# Designing a minibinder against general stress protein 26

The binder covered a surface of bacterial general stress protein 26 made up of neighbouring strands, their loops and an adjoining helical segment, with exposed aromatic side chains among polar and charged ones. The 65-residue starting design met this surface with its second and third helices and a C-terminal tail.

Target sequence: MPETKTHEEAVQKISKMIKKSRIVMLTTFTEEGHLHARPMAMQDIEFDGDLWFFTGKSSPKVHQIEDQPRVNVAFSDPEHQNYVSLSGRASLVIDAQKNKQFWTPAFEAWFPEGLDDPELALLKIHVDGAEYWDAPSSTVAHVVGFVQAKLTGKPGDPGDHAKVEL

Starting binder: DIEAMFELLSFEEAIELMFKLMEEYEEARKGGDDEAAEEIKQLLRILRRQMKERFGMDFAFARRR

Predicted complex (target, then binder):
């Protein structure tokens, strides 16, 4: 049995699994109480427990998360049989220092006024749970396991499937 | 016409082109080629609009490093 994962080990595992992802699915609740998902572009992800997206303040997804902040972010890489499901809470962040930290000039195509664009904001997703399916070098399906490290005795991951609290 | 050409792209082709253009924009900026950088930026704006109109895609970008 593998050793019990710490919070830091879980974050690093997830970070490695999602590092090269280009498109992810963000699921939000609509005002009507449905689940609604759309693709989001991501590049050069450095996951530390939070995900950060630039967004326009007037985007429909901003209204949705302000009404109900619970979200899911799903990563799928069928070619390598890697899948990650992140559960978290989304919030809108207006922070000029963070904007500058995350900015690259190519984003001027989305925000014509750059860092001063009145629509520019950050969507922060604080991840509080994760579940992943990691295919090893074999194509054998991962063993489904559930580990709630914060609330259970010993977390177990008898294969390449885990659920952790972050 | 650029808009007509972009309308023929599949979703995957549009995504690949978008990231390629972003990379080329950064290279043109680094190399001081302002005319090329401006042309690439306008292509990205057209492509973004097409992707939103055709695929409903909403773009957001995670941290670069």
């Amino acid at each position: 049995m593998p050793e019990t994962k710490t919070h830091e080990e879980a974050v690093q595992k997830i970070s490695k699994m999602i590092k090269k992802s280009r498109i992810v699915m963000l699921t939000t609740f609509t005002e009507e109480g449905h689940l609604h998902a759309r693709p989001m572009a991501m590049q050069d992800i450095e996951f530390d427990g939070d995900l950060w997206f630039f967004t326009g303040k007037s985007s429909p997804k901003v209204h949705q998360i302000e009404d109900q902040p619970r979200v899911n972010v799903a990563f799928s890489d069928p070619e390598h049989q890697n899948y990650v499901s992140l559960s978290g809470r989304a919030s809108l962040v207006i922070d000029a220092q963070k904007n500058k930290q995350f900015w690259t000039p190519a984003f001027e195509a989305w925000f014509p006024e750059g860092l001063d664009d009145p629509e520019l904001a950050l969507l922060k997703i604080h991840v509080d749970g994760a579940e992943y399916w990691d295919a090893p070098s074999s194509t054998v399906a991962h063993v489904v396991g559930f580990v709630q490290a914060k609330l259970t005795g010993k977390p177990g991951d008898p294969g390449d499937h885990a659920k952790v609290e972050l | 016409d650029i808009e007509a050409m972009f309308e023929l792209l599949s979703f995957e082709e549009a995504i690949e082109l978008m990231f390629k253009l972003m990379e080329e924009y950064e290279e043109a900026r680094k190399g001081g080629d302002d005319e090329a950088a401006e042309e690439i930026k306008q292509l990205l704006r057209i492509l973004r609009r097409q992707m939103k109109e055709r695929f409903g895609m909403d773009f957001a970008f995670a941290r670069r490093r």

Every structure and binding outcome here is a computed prediction, with no affinity measurement behind it. Each round mutated the binder and compared it with the reference, the best design up to that point.

## The helices and the aromatic tail

Round 1 combined K41E in helix 3 with D58E and F59H in the tail. Binder K41 had formed a salt bridge with target E108, D58 had bonded to target S59 and K61, and F59 had rested on target A41 and W110. Predicted affinity fell, and no reliable pose emerged. Placing a negative charge opposite E108 may have contributed.

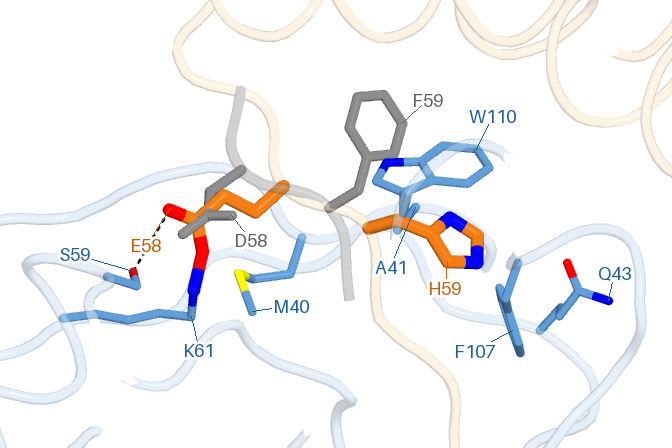
D58E and F59H near target S59, K61 and W110, with old side chains gray, new ones orange and target residues blue. Dashes in these pictures mark polar contacts in a single prediction; the text counts only contacts that most of the models share.

Round 2 made F19N and E26D in helix 2, where F19 had lain against target R22 and Q43, and E26 had hydrogen-bonded to T104 and the A106 backbone. Predicted binding was reduced, with the binder's placement uncertain. Asparagine probably could not replace the ring's broad packing surface.

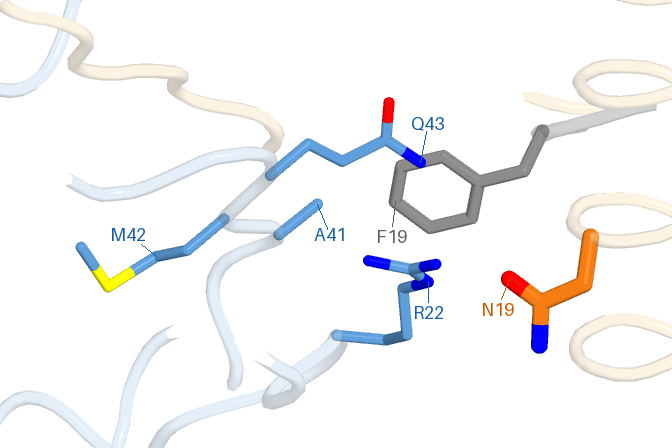
F19N beside target R22, A41, M42 and Q43.

In round 3, M57I and F59S changed tail residues that had covered target I23, P39, A41 and W110. The pair was predicted to destabilize the complex. Without a dependable model, the effects of the two could not be separated.

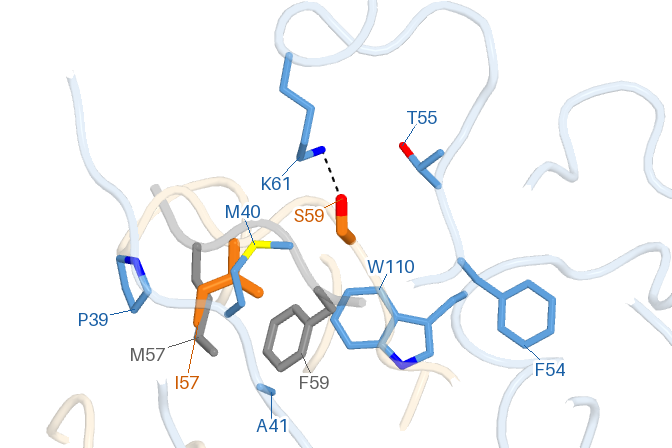
M57I and F59S near target P39, A41, T55 and W110.

Round 4 paired L44A, at a helix 3 contact with target A109, with F59I, at the contact with A41 and W110. Predicted affinity dropped and the pose was unresolved. Both side chains became smaller, possibly leaving gaps.

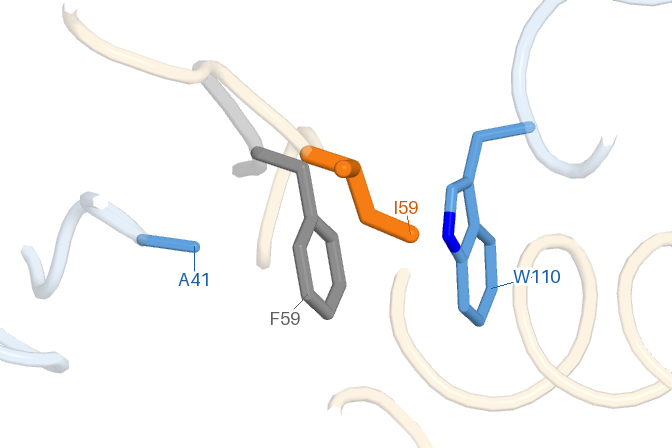
F59I next to target A41 and W110.

Round 5 introduced M18L, E26L and A62R. Binder M18 had touched target W110, E26 had bonded to T104 and A106, and A62 had sat against M42. Modelled binding weakened, with no trustworthy pose. Leucine cannot make the glutamate's hydrogen bonds, and arginine may have been too bulky.

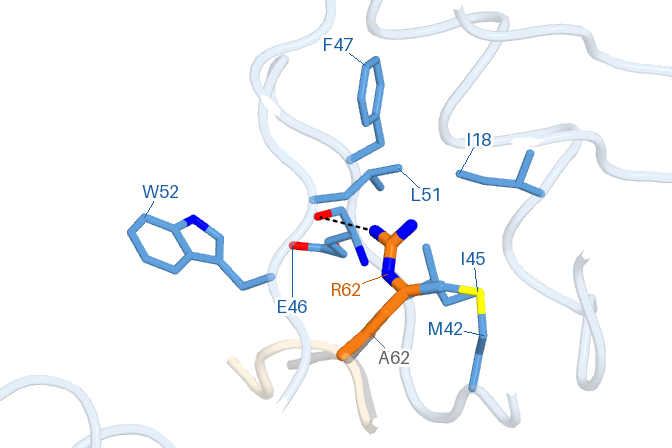
A62R among target M42, I45, E46 and W52.

L44F, A60E and F61E followed in round 6. The original residues had contacted target A109, F53 and the A41/F107/W110 patch, respectively. Predicted affinity fell, and no convincing complex formed. Burying carboxylates against these nonpolar groups would probably be costly.

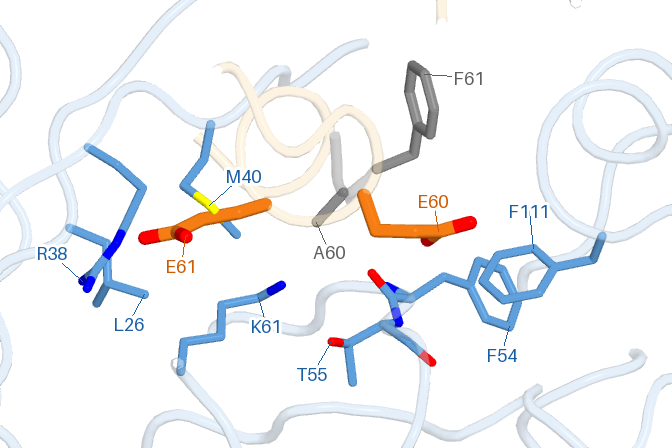
A60E and F61E, overlaid on the earlier pose, near target R38, M40, F54 and K61.

Round 7 tested F19Q and F61I, replacing the rings that had met target R22 and Q43, and A41, F107 and W110. The mutations were predicted to destabilize the complex, whose geometry became uncertain. Lost packing at either site could have been responsible.

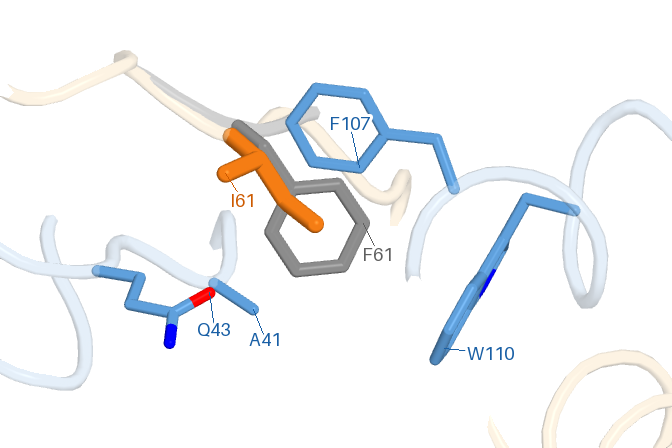
F61I beside target A41, Q43, F107 and W110.

Round 8 brought E26F and F61L to the hydrogen-bonding site at target T104 and A106 and to the same nonpolar patch. Predicted binding was reduced, again without a firm pose. Like leucine, phenylalanine at position 26 offered no side-chain hydrogen bonds, a plausible liability.

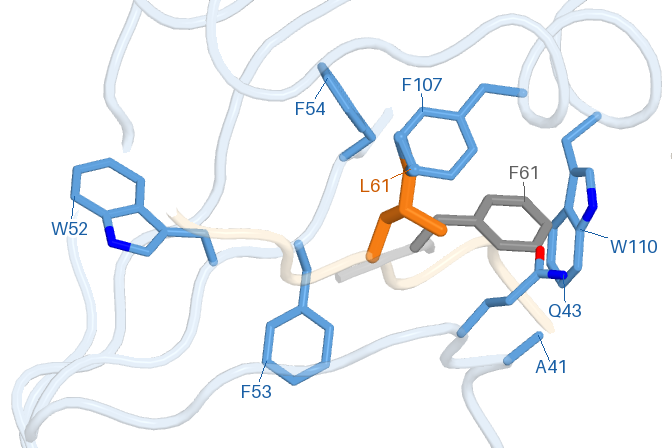
F61L near target A41, F53, F107 and W110.

## The target strands and their margins

Round 9 combined F11M in helix 2 with A60V in the tail, whose original residues had touched target P39 and F53, respectively. Predicted affinity rose, and this design became the reference. M11 reached both I23 and P39, while V60 only grazed A41, F53 and F54. Binder I15 gained contact with A41, although D58 lost its bond to target S59 and F61 left W110. Flexible methionine may have fitted the nonpolar edge better, but neither mutation was tested alone.

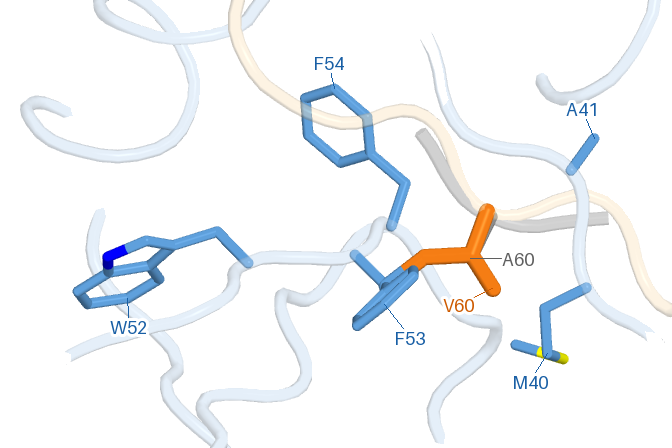
A60V near target A41, F53 and F54.

Round 10 made F55L in helix 3, which had brushed target P39, and R65H at the terminus, which had no lasting partner. Predicted binding was reduced. Neither replacement held a steady contact, so the interface offered little explanation.

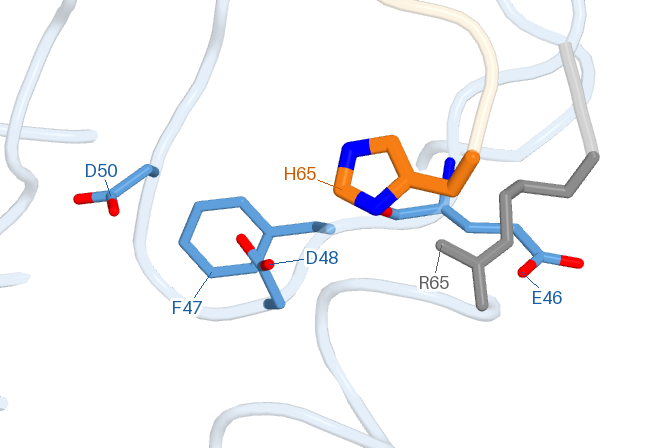
R65H near target E46, F47, D48 and D50.

M57F and R64L came in round 11. Binder M57 had packed against target P39 and M40, while R64 had no stable contact in this reference. Predicted affinity fell. F57 added I23 and A41, and L64 met E46, but binder M11, I15 and F19 lost contacts with I23, A41 and M42, respectively. The larger ring may have competed with helix 2 for that surface.

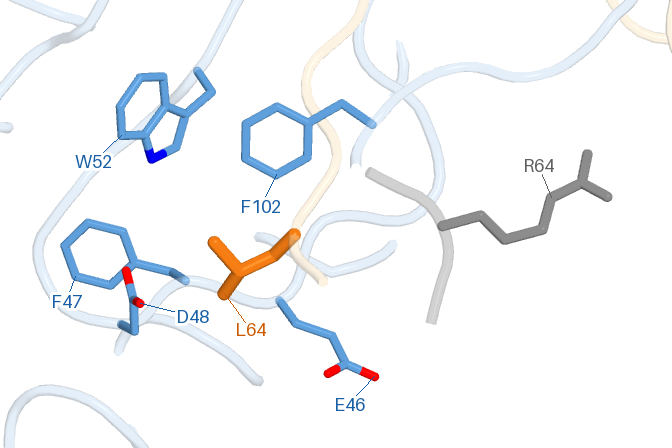
R64L near target E46, D48 and F102, with the old binder overlaid on the new pose.

Round 12 combined E26S, F59Y and R63E. Binder E26 had touched target P105 and bonded to the A106 backbone; F59 had skimmed A41 and F54, and R63 the region around Q43 and F102. Predicted affinity fell sharply, leaving no credible pose. Serine may have been too short, and the charge reversal put an acid near the target's acidic loop.

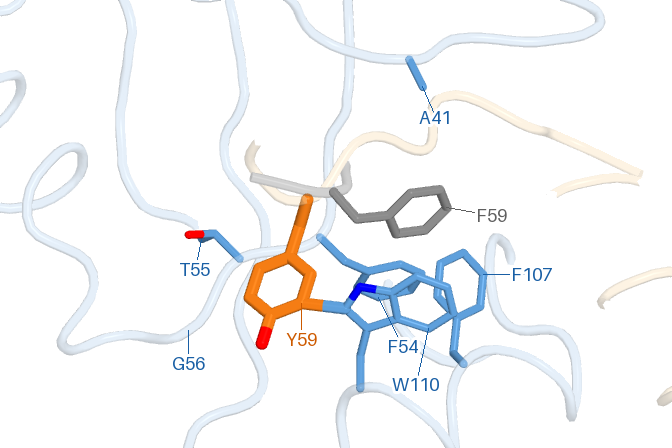
F59Y near target A41, F54, T55 and W110.

Round 13 paired E26D, at that P105/A106 contact, with F61S, whose ring now only brushed target Q43, W52 and F53. The pair was predicted to stabilize the complex and was carried forward. D26 hydrogen-bonded to T104 and the A106 backbone. S61 nestled against M42 and F53 and hydrogen-bonded with Q43. A small polar residue apparently let the tail settle against the strands, which the earlier glutamate, isoleucine and leucine may not have allowed, although their backgrounds differed. E26D had also appeared in round 2, which cast suspicion on its partner there, F19N.

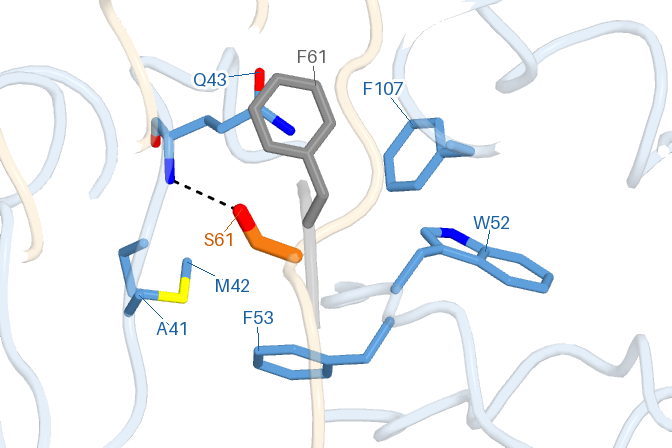
F61S among target M42, Q43, W52 and F53.

## The charged rim and the tail's path

Round 14 made R29K and F55M. Binder R29, in helix 2, had rested on target P105 and formed a salt bridge with E108; F55 had lightly touched P39. Modelled binding weakened. K29 kept P105 but lost the bridge, and M55 remained marginal. Despite new contacts from binder D26, M57 and S61, the result suggested that arginine's reach mattered.

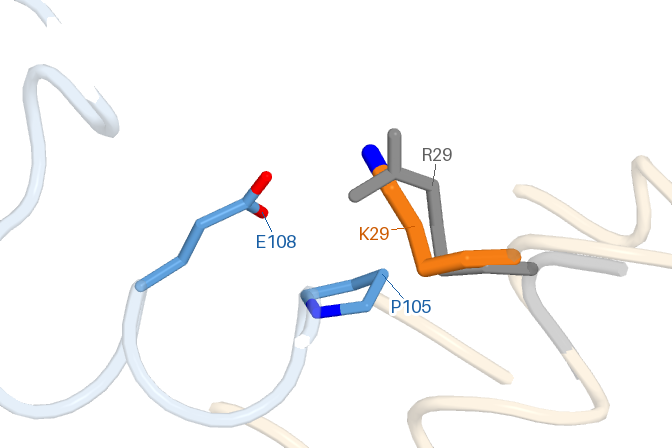
R29K beside target P105 and E108.

Round 15 introduced E16D, F19N and R64Q. Binder E16 had paired with target R22, F19 had covered R22 and A41 through Q43, and R64 had bridged to D48 and touched F102. Predicted binding was greatly reduced. D16 kept its salt bridge and Q64 bonded to the D50 and W52 backbones, but N19 scarcely reached M42 and Q43, and binder R63 lost its bond to Q43. New contacts apparently could not offset the missing ring and D48 bridge.

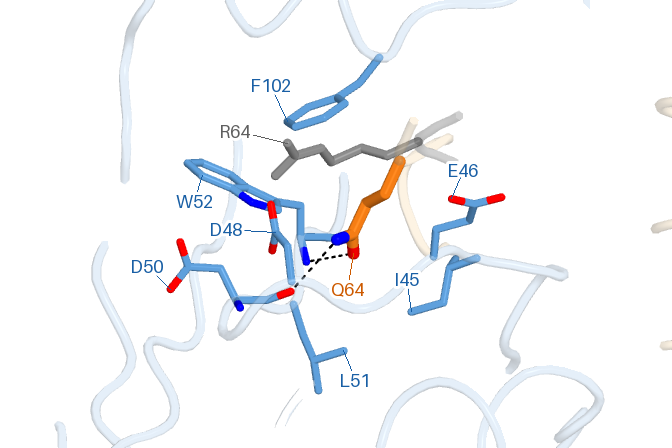
R64Q among target D48, D50, W52 and F102.

In round 16, M22Y changed the helix 2 residue lying on target A106, F107 and W110, and R63I changed a hydrogen-bond partner of Q43. Predicted affinity dropped steeply, and no pose could be trusted. Tyrosine may have crowded the patch, while isoleucine lacked arginine's hydrogen-bond donors.

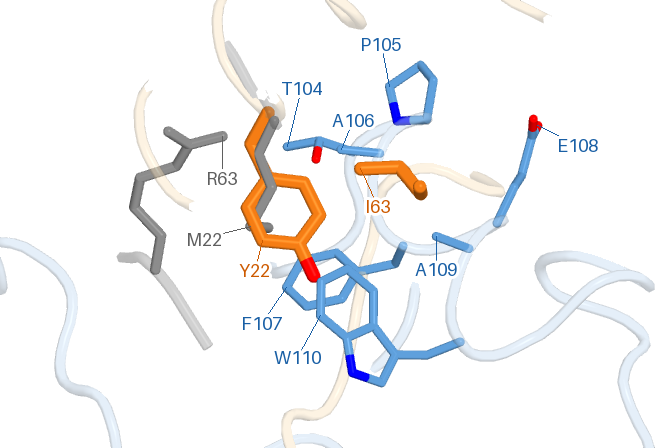
M22Y and R63I, overlaid on the earlier pose, with target T104 through W110 drawn.

Round 17 tested A62K and R63Q. Binder A62 had paired its backbone with target W52 amid W52, F53, F54 and F102, and R63 had bonded to Q43. The mutations were predicted to destabilize the complex severely. K62 retained only packing on W52, Q63 made glancing contacts, and binder S61 lost its bonds to Q43. As with arginine earlier, a long side chain at position 62 probably did not fit.

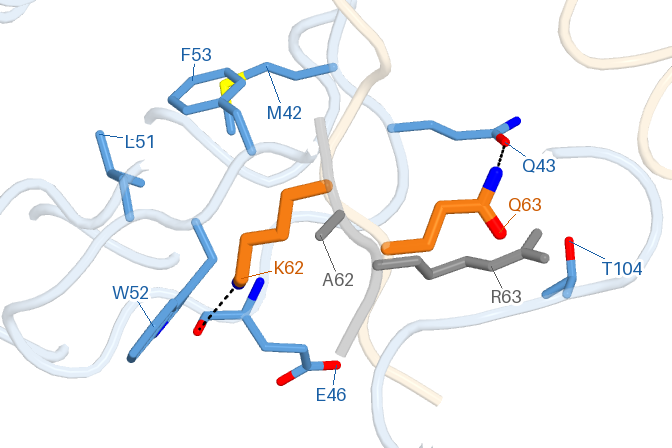
A62K and R63Q near target M42, Q43, W52 and F53.

Round 18 combined M57E, at the contact with target P39 and M40, and R64S, at the contact with D48 and F102. Predicted affinity fell a long way. E57 formed salt bridges with target R38 and K61, and S64 bonded to the D44 backbone. However, binder D58 lost its bridge to target K61, and F59 lost F53 and L123. The new acid may have diverted the tail by competing with D58.

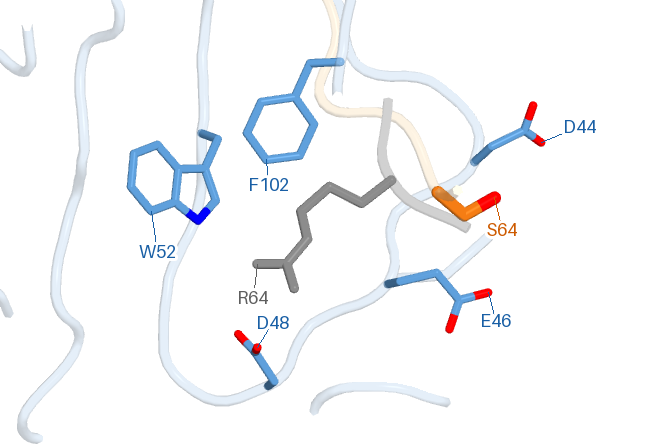
R64S near target D44, E46, D48 and F102.

Round 19 made K41F, R48K and F59S. Binder K41 had only grazed target E108, R48 had lain on W110, and F59 had packed among L26, M40, F53, T55, K61 and L123. Predicted binding was greatly improved, and the design became the reference. F41 covered E108 and A109, K48 kept W110, and binder S59 hydrogen-bonded to target T55 and K61. Added helix packing and a polar tail anchor were plausible causes, though no mutation was isolated. F59S had accompanied a predicted loss in round 3, so its value may depend on its neighbours.

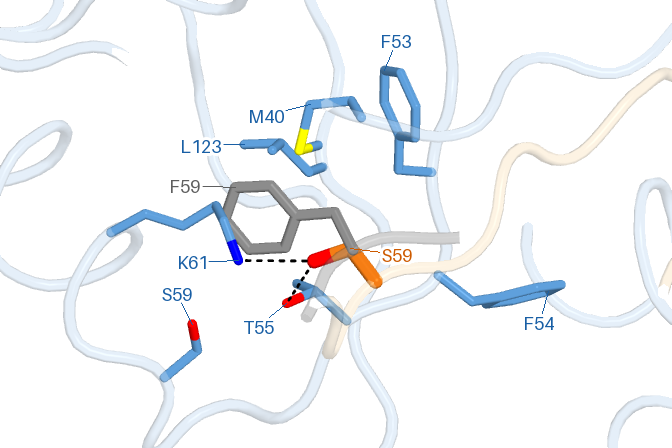
F59S near target F53, T55, K61 and L123.

## The assembled interface

The round 19 design was the best overall, with a confidently modelled interface and predicted binding far above the start. It carried F11M, E26D, K41F, R48K, F59S, A60V and F61S.

Final binder: DIEAMFELLSMEEAIELMFKLMEEYDEARKGGDDEAAEEIFQLLRILKRQMKERFGMDSVSARRR

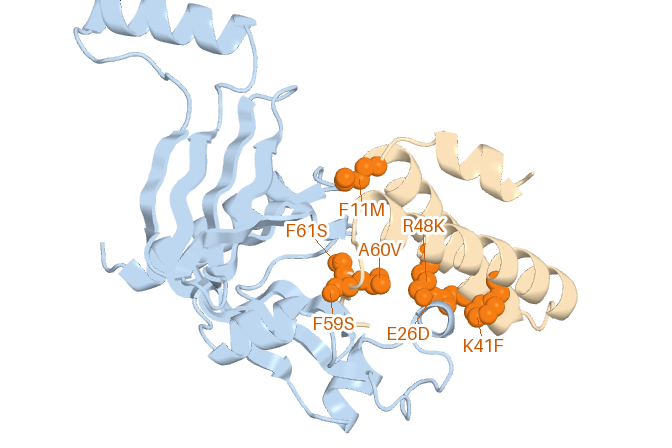
The final complex, with the target pale blue, the binder pale orange and side chains that differ from the start as orange spheres.

The predictions favor nonpolar helix faces on this target: binder M11 and I15 at I23, a ring at position 19 over A41 through Q43, M18 and M22 at W110, and F41 at E108 and A109. Beside these, they favor an acid at position 26 for target T104 and the A106 backbone, and arginine at 29 for E108.

In the tail, they favor M57 on target P39 and M40, D58 opposite target K61, and small polar residues at 59 and 61. Binder V60 and A62 paired their backbones with target F54 and W52, while R63 and R64 engaged Q43 and D48. Because mutations were always grouped, individual preferences remain inferences, but the predictions argue against amides at 19, nonpolar residues at 26, a ring or acid at 57, long side chains at 62, and replacing the arginines at 63 and 64.